# Mutating a minibinder against a Holophaga CIA30 family protein

The target was a CIA30 family protein from Holophaga, possibly just one domain of it, and the binder was a 64-residue minibinder. No binder was made or tested, so all structures and outcomes here are computed.

Target sequence: MIRSLLFSALALSLSATGPAPAAHWDFEQETPTLEQGWASCSDQIAAGTSFIRVSARKDGPNQALQLSGRAIGIEAGPAAGIVDPFVCAIRYLGATPSRPADFSGATTLSFRIKGRSQVVEVALFQDGQGARPSIRPVKVTPEWTEYRIPMASFGLDTSRLTAVAIGRSTAGSIDVLVDDIRMQ

Starting binder: MRREISLEDLFSMKRKERREFFRELLEYFDKNPGDKDLTIIDSEGREKKLNVFQITLLEIVINA

In silico complex, binder last:
């Protein structure tokens, strides 16, 4: 008797936590590490000189993810002419960087973004050795603008995503605020 | 167990050899949760330790 009531109460509690978006980052309490939050990335892994700072920043009453840096062409060493310059902010989606997560229940990747007029790139990474990410360009304006990108438009198996990133892969500066990143 | 490789060696591998190197490395990391880095050595002998995510990203950009 008491066992049945406890199981029923626990089941209802678990069901109440289930209707959230598949993922949502509002950056009010973002911890910027690869294991806990959004992190910076760059071609420095291939001895490039690009740099980026990824941090939480207040903008009025709200807190957003700030990306500030520059992608710089790789001019020396074995990567020169082979690896494109890049900088990004990136978030693992699975338990480890090599483990996929199932986002097949999400239909839309959405976010708000603002900054000087520029084009940035939004990327989804997929499971599989050497599998190239799918990238969508996004036009940035000085006013907060919401973008809604169909998950299907990335042309990936959304049941096996490994990461999401925002950045650029051509030489030039990046300076944006990003907020309310959702997969829903 | 430490893993070190120069960028020159990594870029000079044939594509098949490089794919096998990364495949074995990532499988090793899956089986050894306390040992998940790779040290990259540049042409000036400077060392940079990459975590598992950075290694995955390096594989993508070098094998493109």
């Amino acid at each position: 008797m008491i066992r049945s009531l406890l199981f029923s109460a626990l089941a209802l509690s678990l069901s109440a936590t289930g209707p959230a978006p598949a993922a949502h980052w509002d950056f009010e309490q973002e911890t910027p590490t690869l294991e806990q939050g959004w992190a910076s990335c760059s071609d420095q892994i291939a001895a490039g000189t690009s740099f980026i700072r990824v941090s939480a920043r207040k903008d009025g009453p709200n807190q957003a993810l700030q990306l500030s840096g520059r992608a710089i062409g790789i001019e020396a060493g074995p990567a020169a002419g082979i690896v494109d310059p890049f900088v990004c902010a990136i978030r693992y989606l699975g338990a480890t960087p090599s483990r996929p997560a199932d986002f097949s229940g999400a239909t839309t990747l959405s976010f708000r973004i603002k900054g000087r007029s520029q084009v940035v790139e939004v990327a989804l990474f997929q499971d599989g050795q050497g599998a190239r990410p799918s990238i969508r360009p996004v036009k940035v304006t000085p006013e907060w603008t919401e973008y809604r990108i169909p998950m299907a438009s990335f042309g990936l198996d959304t049941s096996r995503l490994t990461a999401v990133a925002i950045g650029r892969s051509t030489a030039g500066s990046i300076d944006v605020l990003v907020d309310d990143i959702r997969m829903q | 167990m430490r893993r070190e490789i120069s960028l020159e060696d990594l870029f000079s591998m044939k594509r098949k050899e490089r794919r096998e190197f990364f495949r074995e490395l990532l499988e090793y990391f899956d089986k050894n949760p306390g040992d998940k880095d790779l040290t990259i050595i540049d042409s000036e002998g400077r060392e940079k330790k990459l975590n598992v995510f950075q290694i995955t990203l390096l594989e993508i950009v070098i094998n493109a």

The site on the target comprised a helix (Gln44 to Ala46), strand residues including Cys41, Tyr92 and Phe125, and loops around Pro78, Pro97 and Gln129. A script chose the mutations, all in the binder. Each candidate was built on and compared with the baseline, meaning the best design so far.

## 1. Serine in place of Phe22, phenylalanine in place of Lys36

Phe22, in the binder's second helix, grazed target Gln129, and Lys36, in a loop, grazed target Thr96. With both mutations, predicted binding came out far weaker than for the baseline.

Ser22 hydrogen-bonded to Gln129, Phe36 made no lasting contact, and binder Leu50 left target Ile45. Phe22 may have supported the binder's fold, but neither mutation was tried alone.

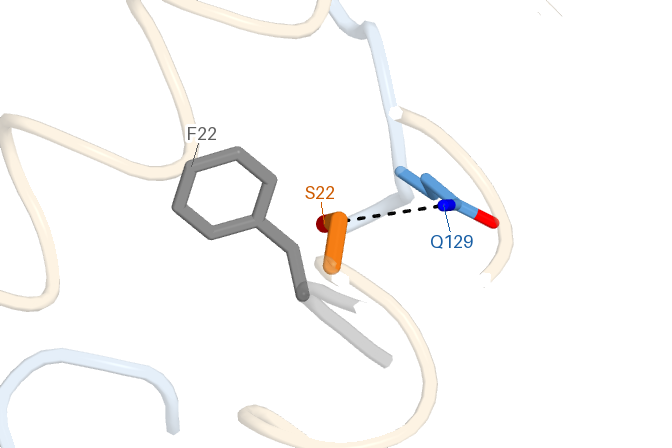
Serine in place of Phe22 near Gln129, with the old side chain gray, the new one orange and target residues blue. Only one of the repeated predictions is pictured each time, with dashes for its possible hydrogen bonds; the text follows the consensus of the predictions, so the two can differ.

## 2. Phenylalanine in place of Glu8, serine in place of Phe11

In the first helix, Glu8 touched target Pro78, while Phe11 lay against target Pro78, Ala79, Ile82 and Val83. This variant showed greatly reduced predicted binding.

It could not be placed reliably on the target. Small, polar serine probably left that nonpolar patch uncovered, although Phe8 may have contributed.

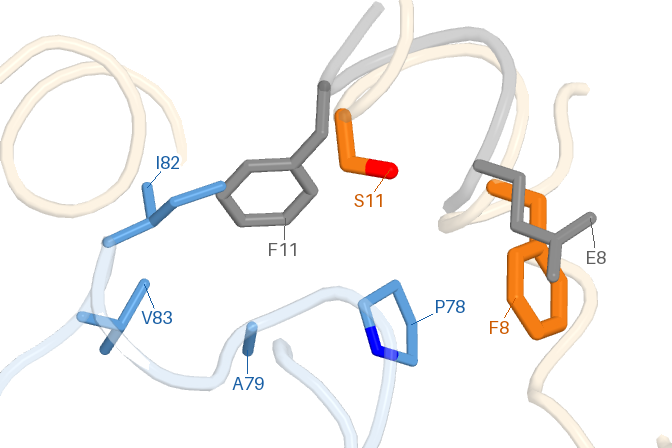
Phenylalanine in place of Glu8 and serine in place of Phe11, with target Pro78, Ala79, Ile82 and Val83.

## 3. Tyrosine in place of Thr56

Thr56, in the third helix, only brushed target Pro97. The substitution enhanced predicted affinity, and this candidate became the baseline.

Tyr56 rested against target Tyr92 and Pro97 and hydrogen-bonded to target Thr162 and the backbone of Gln126. Tyrosine likely suited this spot because its ring covered nonpolar surface while its hydroxyl could reach polar partners.

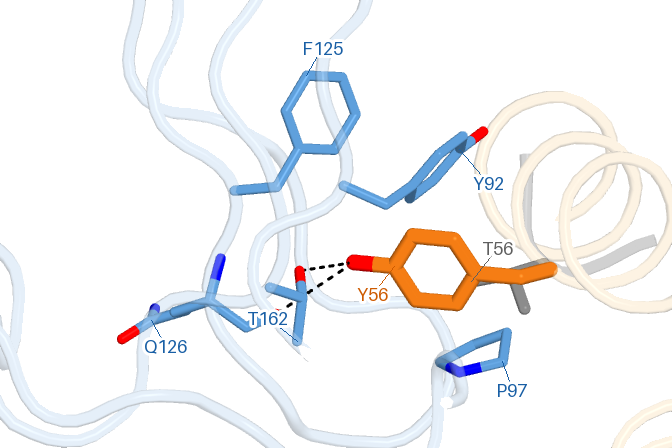
Tyrosine in place of Thr56, with target Tyr92, Pro97, Phe125, Gln126 and Thr162.

## 4. Glutamate in place of Phe11

Phe11 still covered target Pro78, Ala79, Ile82 and Val83. Glutamate there was predicted to make a far poorer binder than the baseline.

No dependable binding position emerged. Burying a charge against nonpolar side chains is costly, and this single mutation suggested that losing the ring could also explain candidate 2.

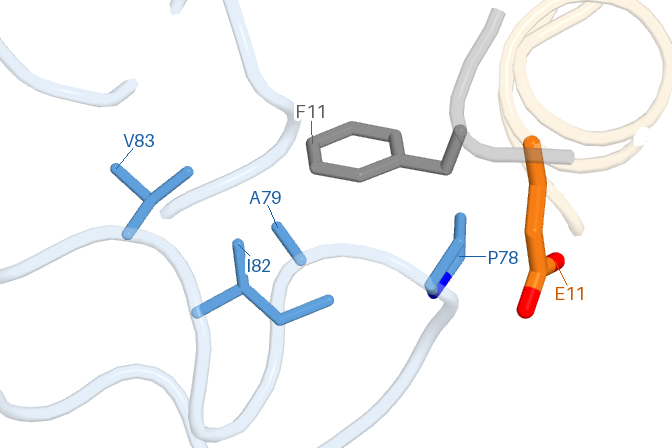
Glutamate in place of Phe11, laid onto the earlier design's pose, with target Pro78, Ala79, Ile82 and Val83.

## 5. Glycine in place of Ile60

Ile60, in the third helix, sat against target Phe125 and Gly130. The resulting design was modelled as a much looser binder.

Gly60 had no persistent contact, and binder Phe53 and Leu58 lost target Thr96 and Ala46, respectively. Glycine offers no side chain and tends to destabilize helices, so both packing and shape probably suffered.

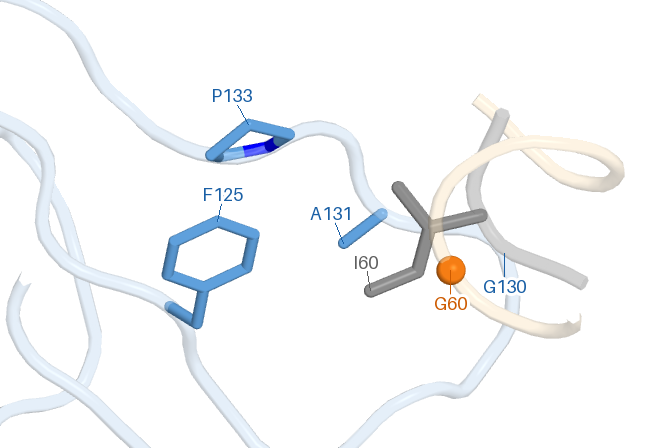
Glycine in place of Ile60, with target Phe125, Gly130, Ala131 and Pro133.

## 6. Glutamine in place of Phe53

Phe53, in the third helix, contacted target Tyr92, Thr96 and Pro97, and its backbone hydrogen-bonded to Tyr92. With glutamine in place, the binder was expected to bind worse.

Gln53 kept the hydrogen bond and the contacts with Tyr92 and Pro97, but lost Thr96. A flexible amide presumably covered this surface less well than a flat ring.

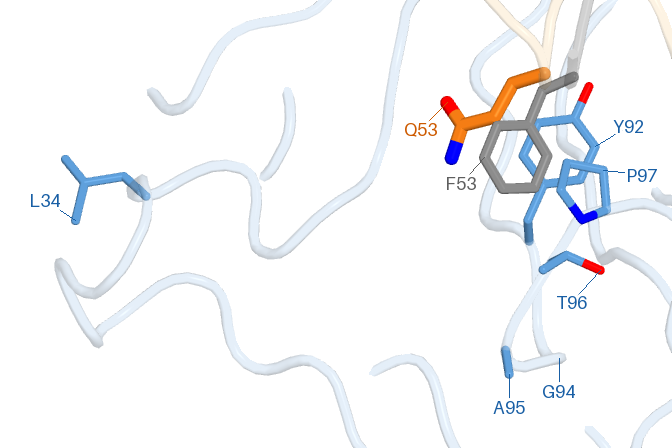
Glutamine in place of Phe53, with target Leu34, Tyr92, Thr96 and Pro97.

## 7. Arginine in place of Ile62

Ile62, late in the third helix, made only glancing contact with target Ile82. With arginine, computed binding came out far weaker.

The binder's placement became uncertain. So marginal a contact did not explain this, though Ile62 may have helped hold the binder's own core together.

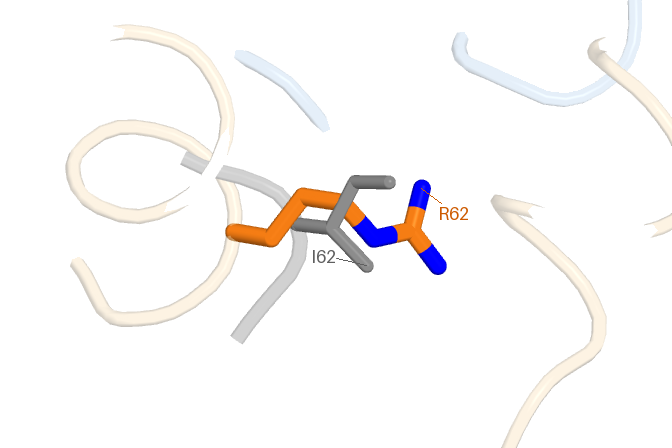
Arginine in place of Ile62, with no target residue close enough to draw.

## 8. Aspartate in place of Glu8, arginine in place of Lys48

Glu8 touched target Pro78, and Lys48, on a binder strand, leaned against target Gln44. The variant showed improved predicted binding and became the baseline, carrying Tyr56 forward too.

Asp8 still touched Pro78. Arg48 stayed against Gln44 and added hydrogen bonds to it, including to its backbone. Arginine's broad guanidinium group offers a plausible explanation, but the pairing left the credit unassigned.

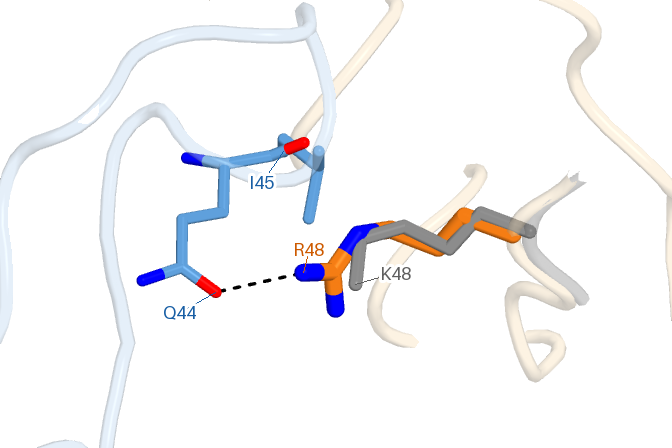
Arginine in place of Lys48, with target Gln44 and Ile45.

## 9. Glutamine in place of Phe53

In the new baseline, Phe53 lay against target Tyr92, Thr96 and Pro97. The substitution reduced predicted affinity.

Gln53 formed a backbone hydrogen bond to Tyr92 but again lost Thr96, and binder Leu57 parted from target Phe125. The preference for the ring apparently held in both backgrounds.

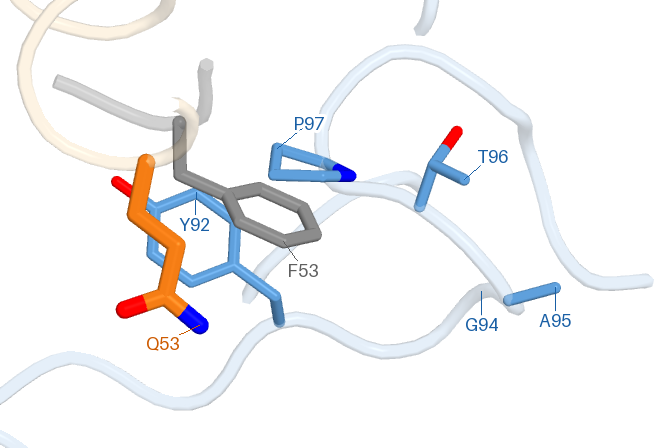
Glutamine in place of Phe53, with target Tyr92, Gly94, Ala95, Thr96 and Pro97.

## 10. Proline in place of Val52, glutamine in place of Phe53

Val52, early in the third helix, touched target Pro97, while Phe53 met target Tyr92, Thr96 and Pro97. The pair was predicted to give a poorer binder.

Pro52 scarcely reached Pro97, Gln53 again lacked Thr96, and binder Glu59 lost its hydrogen bond to target Gln129. Glutamine alone had already been unfavorable, so proline's own effect remained unclear.

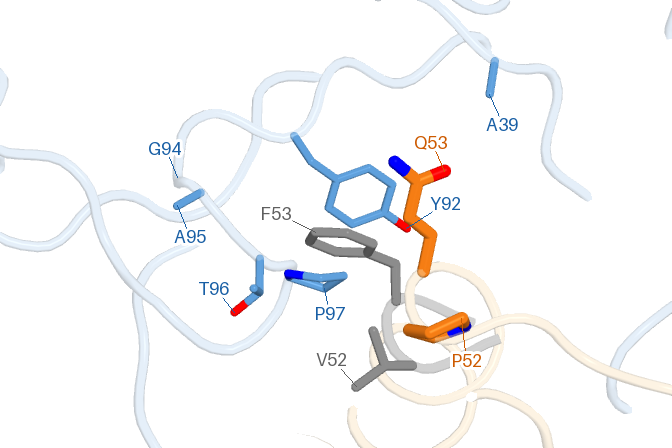
Proline in place of Val52 and glutamine in place of Phe53, with target Tyr92, Thr96 and Pro97.

## 11. Histidine in place of Arg48, tryptophan in place of Ala64

Arg48 hydrogen-bonded to target Gln44, and Ala64, the binder's last residue, skimmed target Arg132. The modelled result was a far looser binder.

Trp64 reached target Phe86, Phe125, Pro133, Ile135 and Ser169, but the binder shifted. His48 held no stable contact, and binder Arg19 lost its hydrogen bonds to target Gln129. The bulky tryptophan may have displaced the binder, the shorter histidine may have released it, or both.

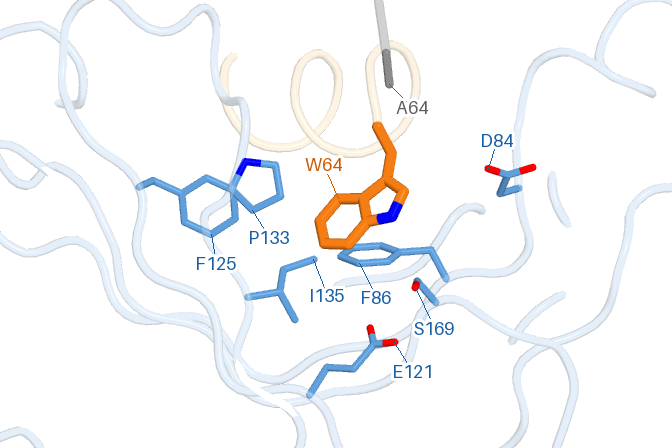
Tryptophan in place of Ala64, with target Phe86, Phe125, Pro133, Ile135 and Ser169.

## 12. Phenylalanine in place of Leu50

Leu50, on the same strand as Arg48, rested against target Ile45. With phenylalanine in place, the binder was expected to bind worse.

Phe50 still met Ile45, but binder Gln54 lost that contact and Arg48 no longer nestled against target Gln44. The larger ring probably crowded its neighbors, and a new salt bridge from binder Asp30 to target Arg99 did not compensate.

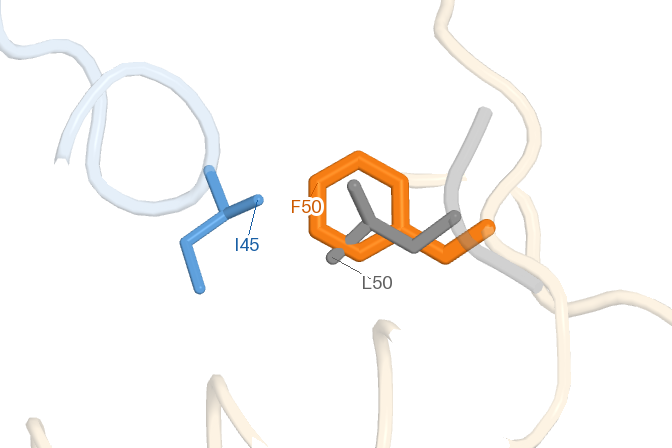
Phenylalanine in place of Leu50, with target Ile45.

## 13. Lysine in place of Arg46

Binder Arg46, on that strand too, had no sustained contact with the target. With lysine, predicted binding came out about equal, and the baseline was kept.

Lys46 also stayed clear of the target, so exchanging positive side chains there probably mattered little.

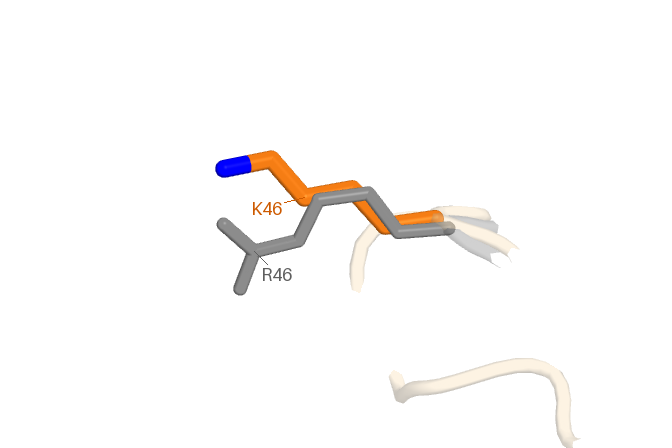
Lysine in place of Arg46, with no target residue close enough to draw.

## 14. Glutamine in place of Asp37

Asp37, in a binder loop, lay outside the interface. The variant showed essentially unchanged predicted binding and was not carried forward.

Gln37 found no lasting partner either, suggesting that the charge there was dispensable.

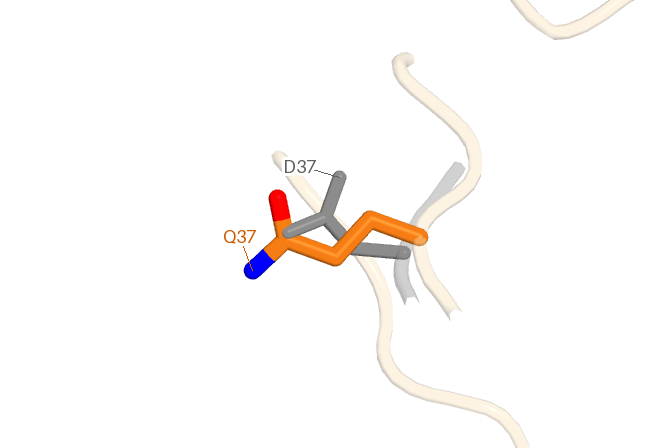
Glutamine in place of Asp37, with no target residue close enough to draw.

## 15. Histidine in place of Arg23, phenylalanine in place of Leu57

Arg23, in the second helix, lay along target Gln129. Leu57, in the third, fitted among target Cys41, Ile45, Phe86 and Phe125. Together, the substitutions greatly reduced predicted affinity.

His23 hardly reached Gln129, Phe57 traded target Phe86 for Ile90, and binder Glu59 and Ile60 lost contact with target Gly130. The ring may have overfilled the pocket, although the effect of His23 could not be separated out.

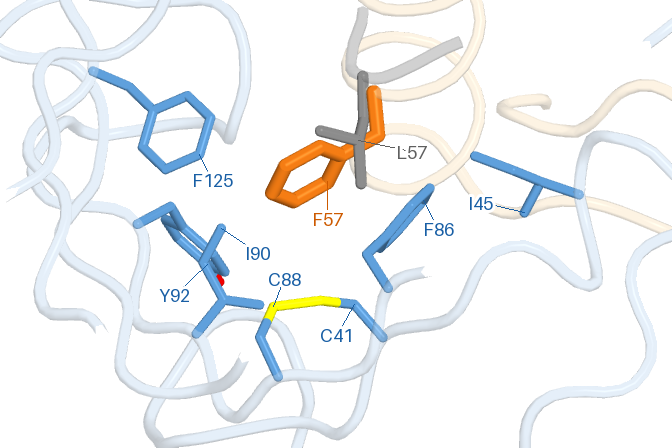
Phenylalanine in place of Leu57, with target Cys41, Ile45, Phe86, Ile90 and Phe125.

## The final design

Candidate 8 was the best overall, combining Asp8, Arg48 and Tyr56. Its interface was modelled with confidence, and its predicted binding was far better than that of the starting design.

Final binder: MRREISLDDLFSMKRKERREFFRELLEYFDKNPGDKDLTIIDSEGRERKLNVFQIYLLEIVINA

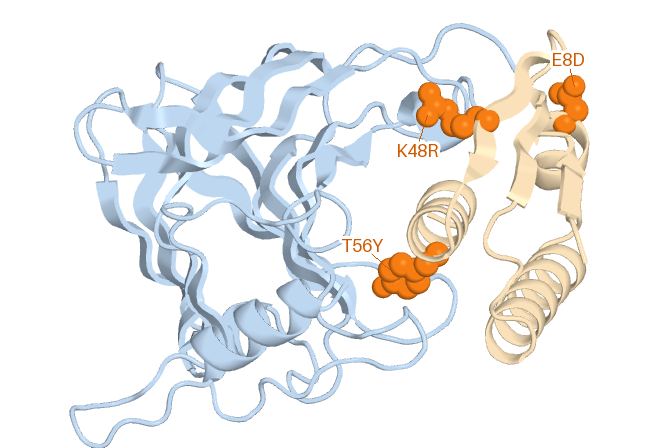
The final complex, with the target pale blue, the binder pale orange and side chains that differ from the start as orange spheres.

## What this target wants from a binder

The predictions favored nonpolar anchors: binder Phe11 on the target's Pro78 to Val83 loop, Phe53 against target Tyr92 and Pro97, and Ile60 against target Phe125. At binder position 56, they favored tyrosine, which joined ring packing to hydrogen bonding. Leucine suited position 50 beside target Ile45, and probably position 57, though that evidence came from a paired mutation.

Among polar contacts, the favored design held target Gln44 with Arg48, introduced alongside Asp8, and target Gln129 with Arg19, Arg23 and Glu59. Binder positions 37 and 46 tolerated the modest swaps tried.

The predictions argued against making the anchors polar or tiny, enlarging Leu50, and putting arginine in place of Ile62. New contacts were no guarantee of better predicted binding when established ones were lost along the way.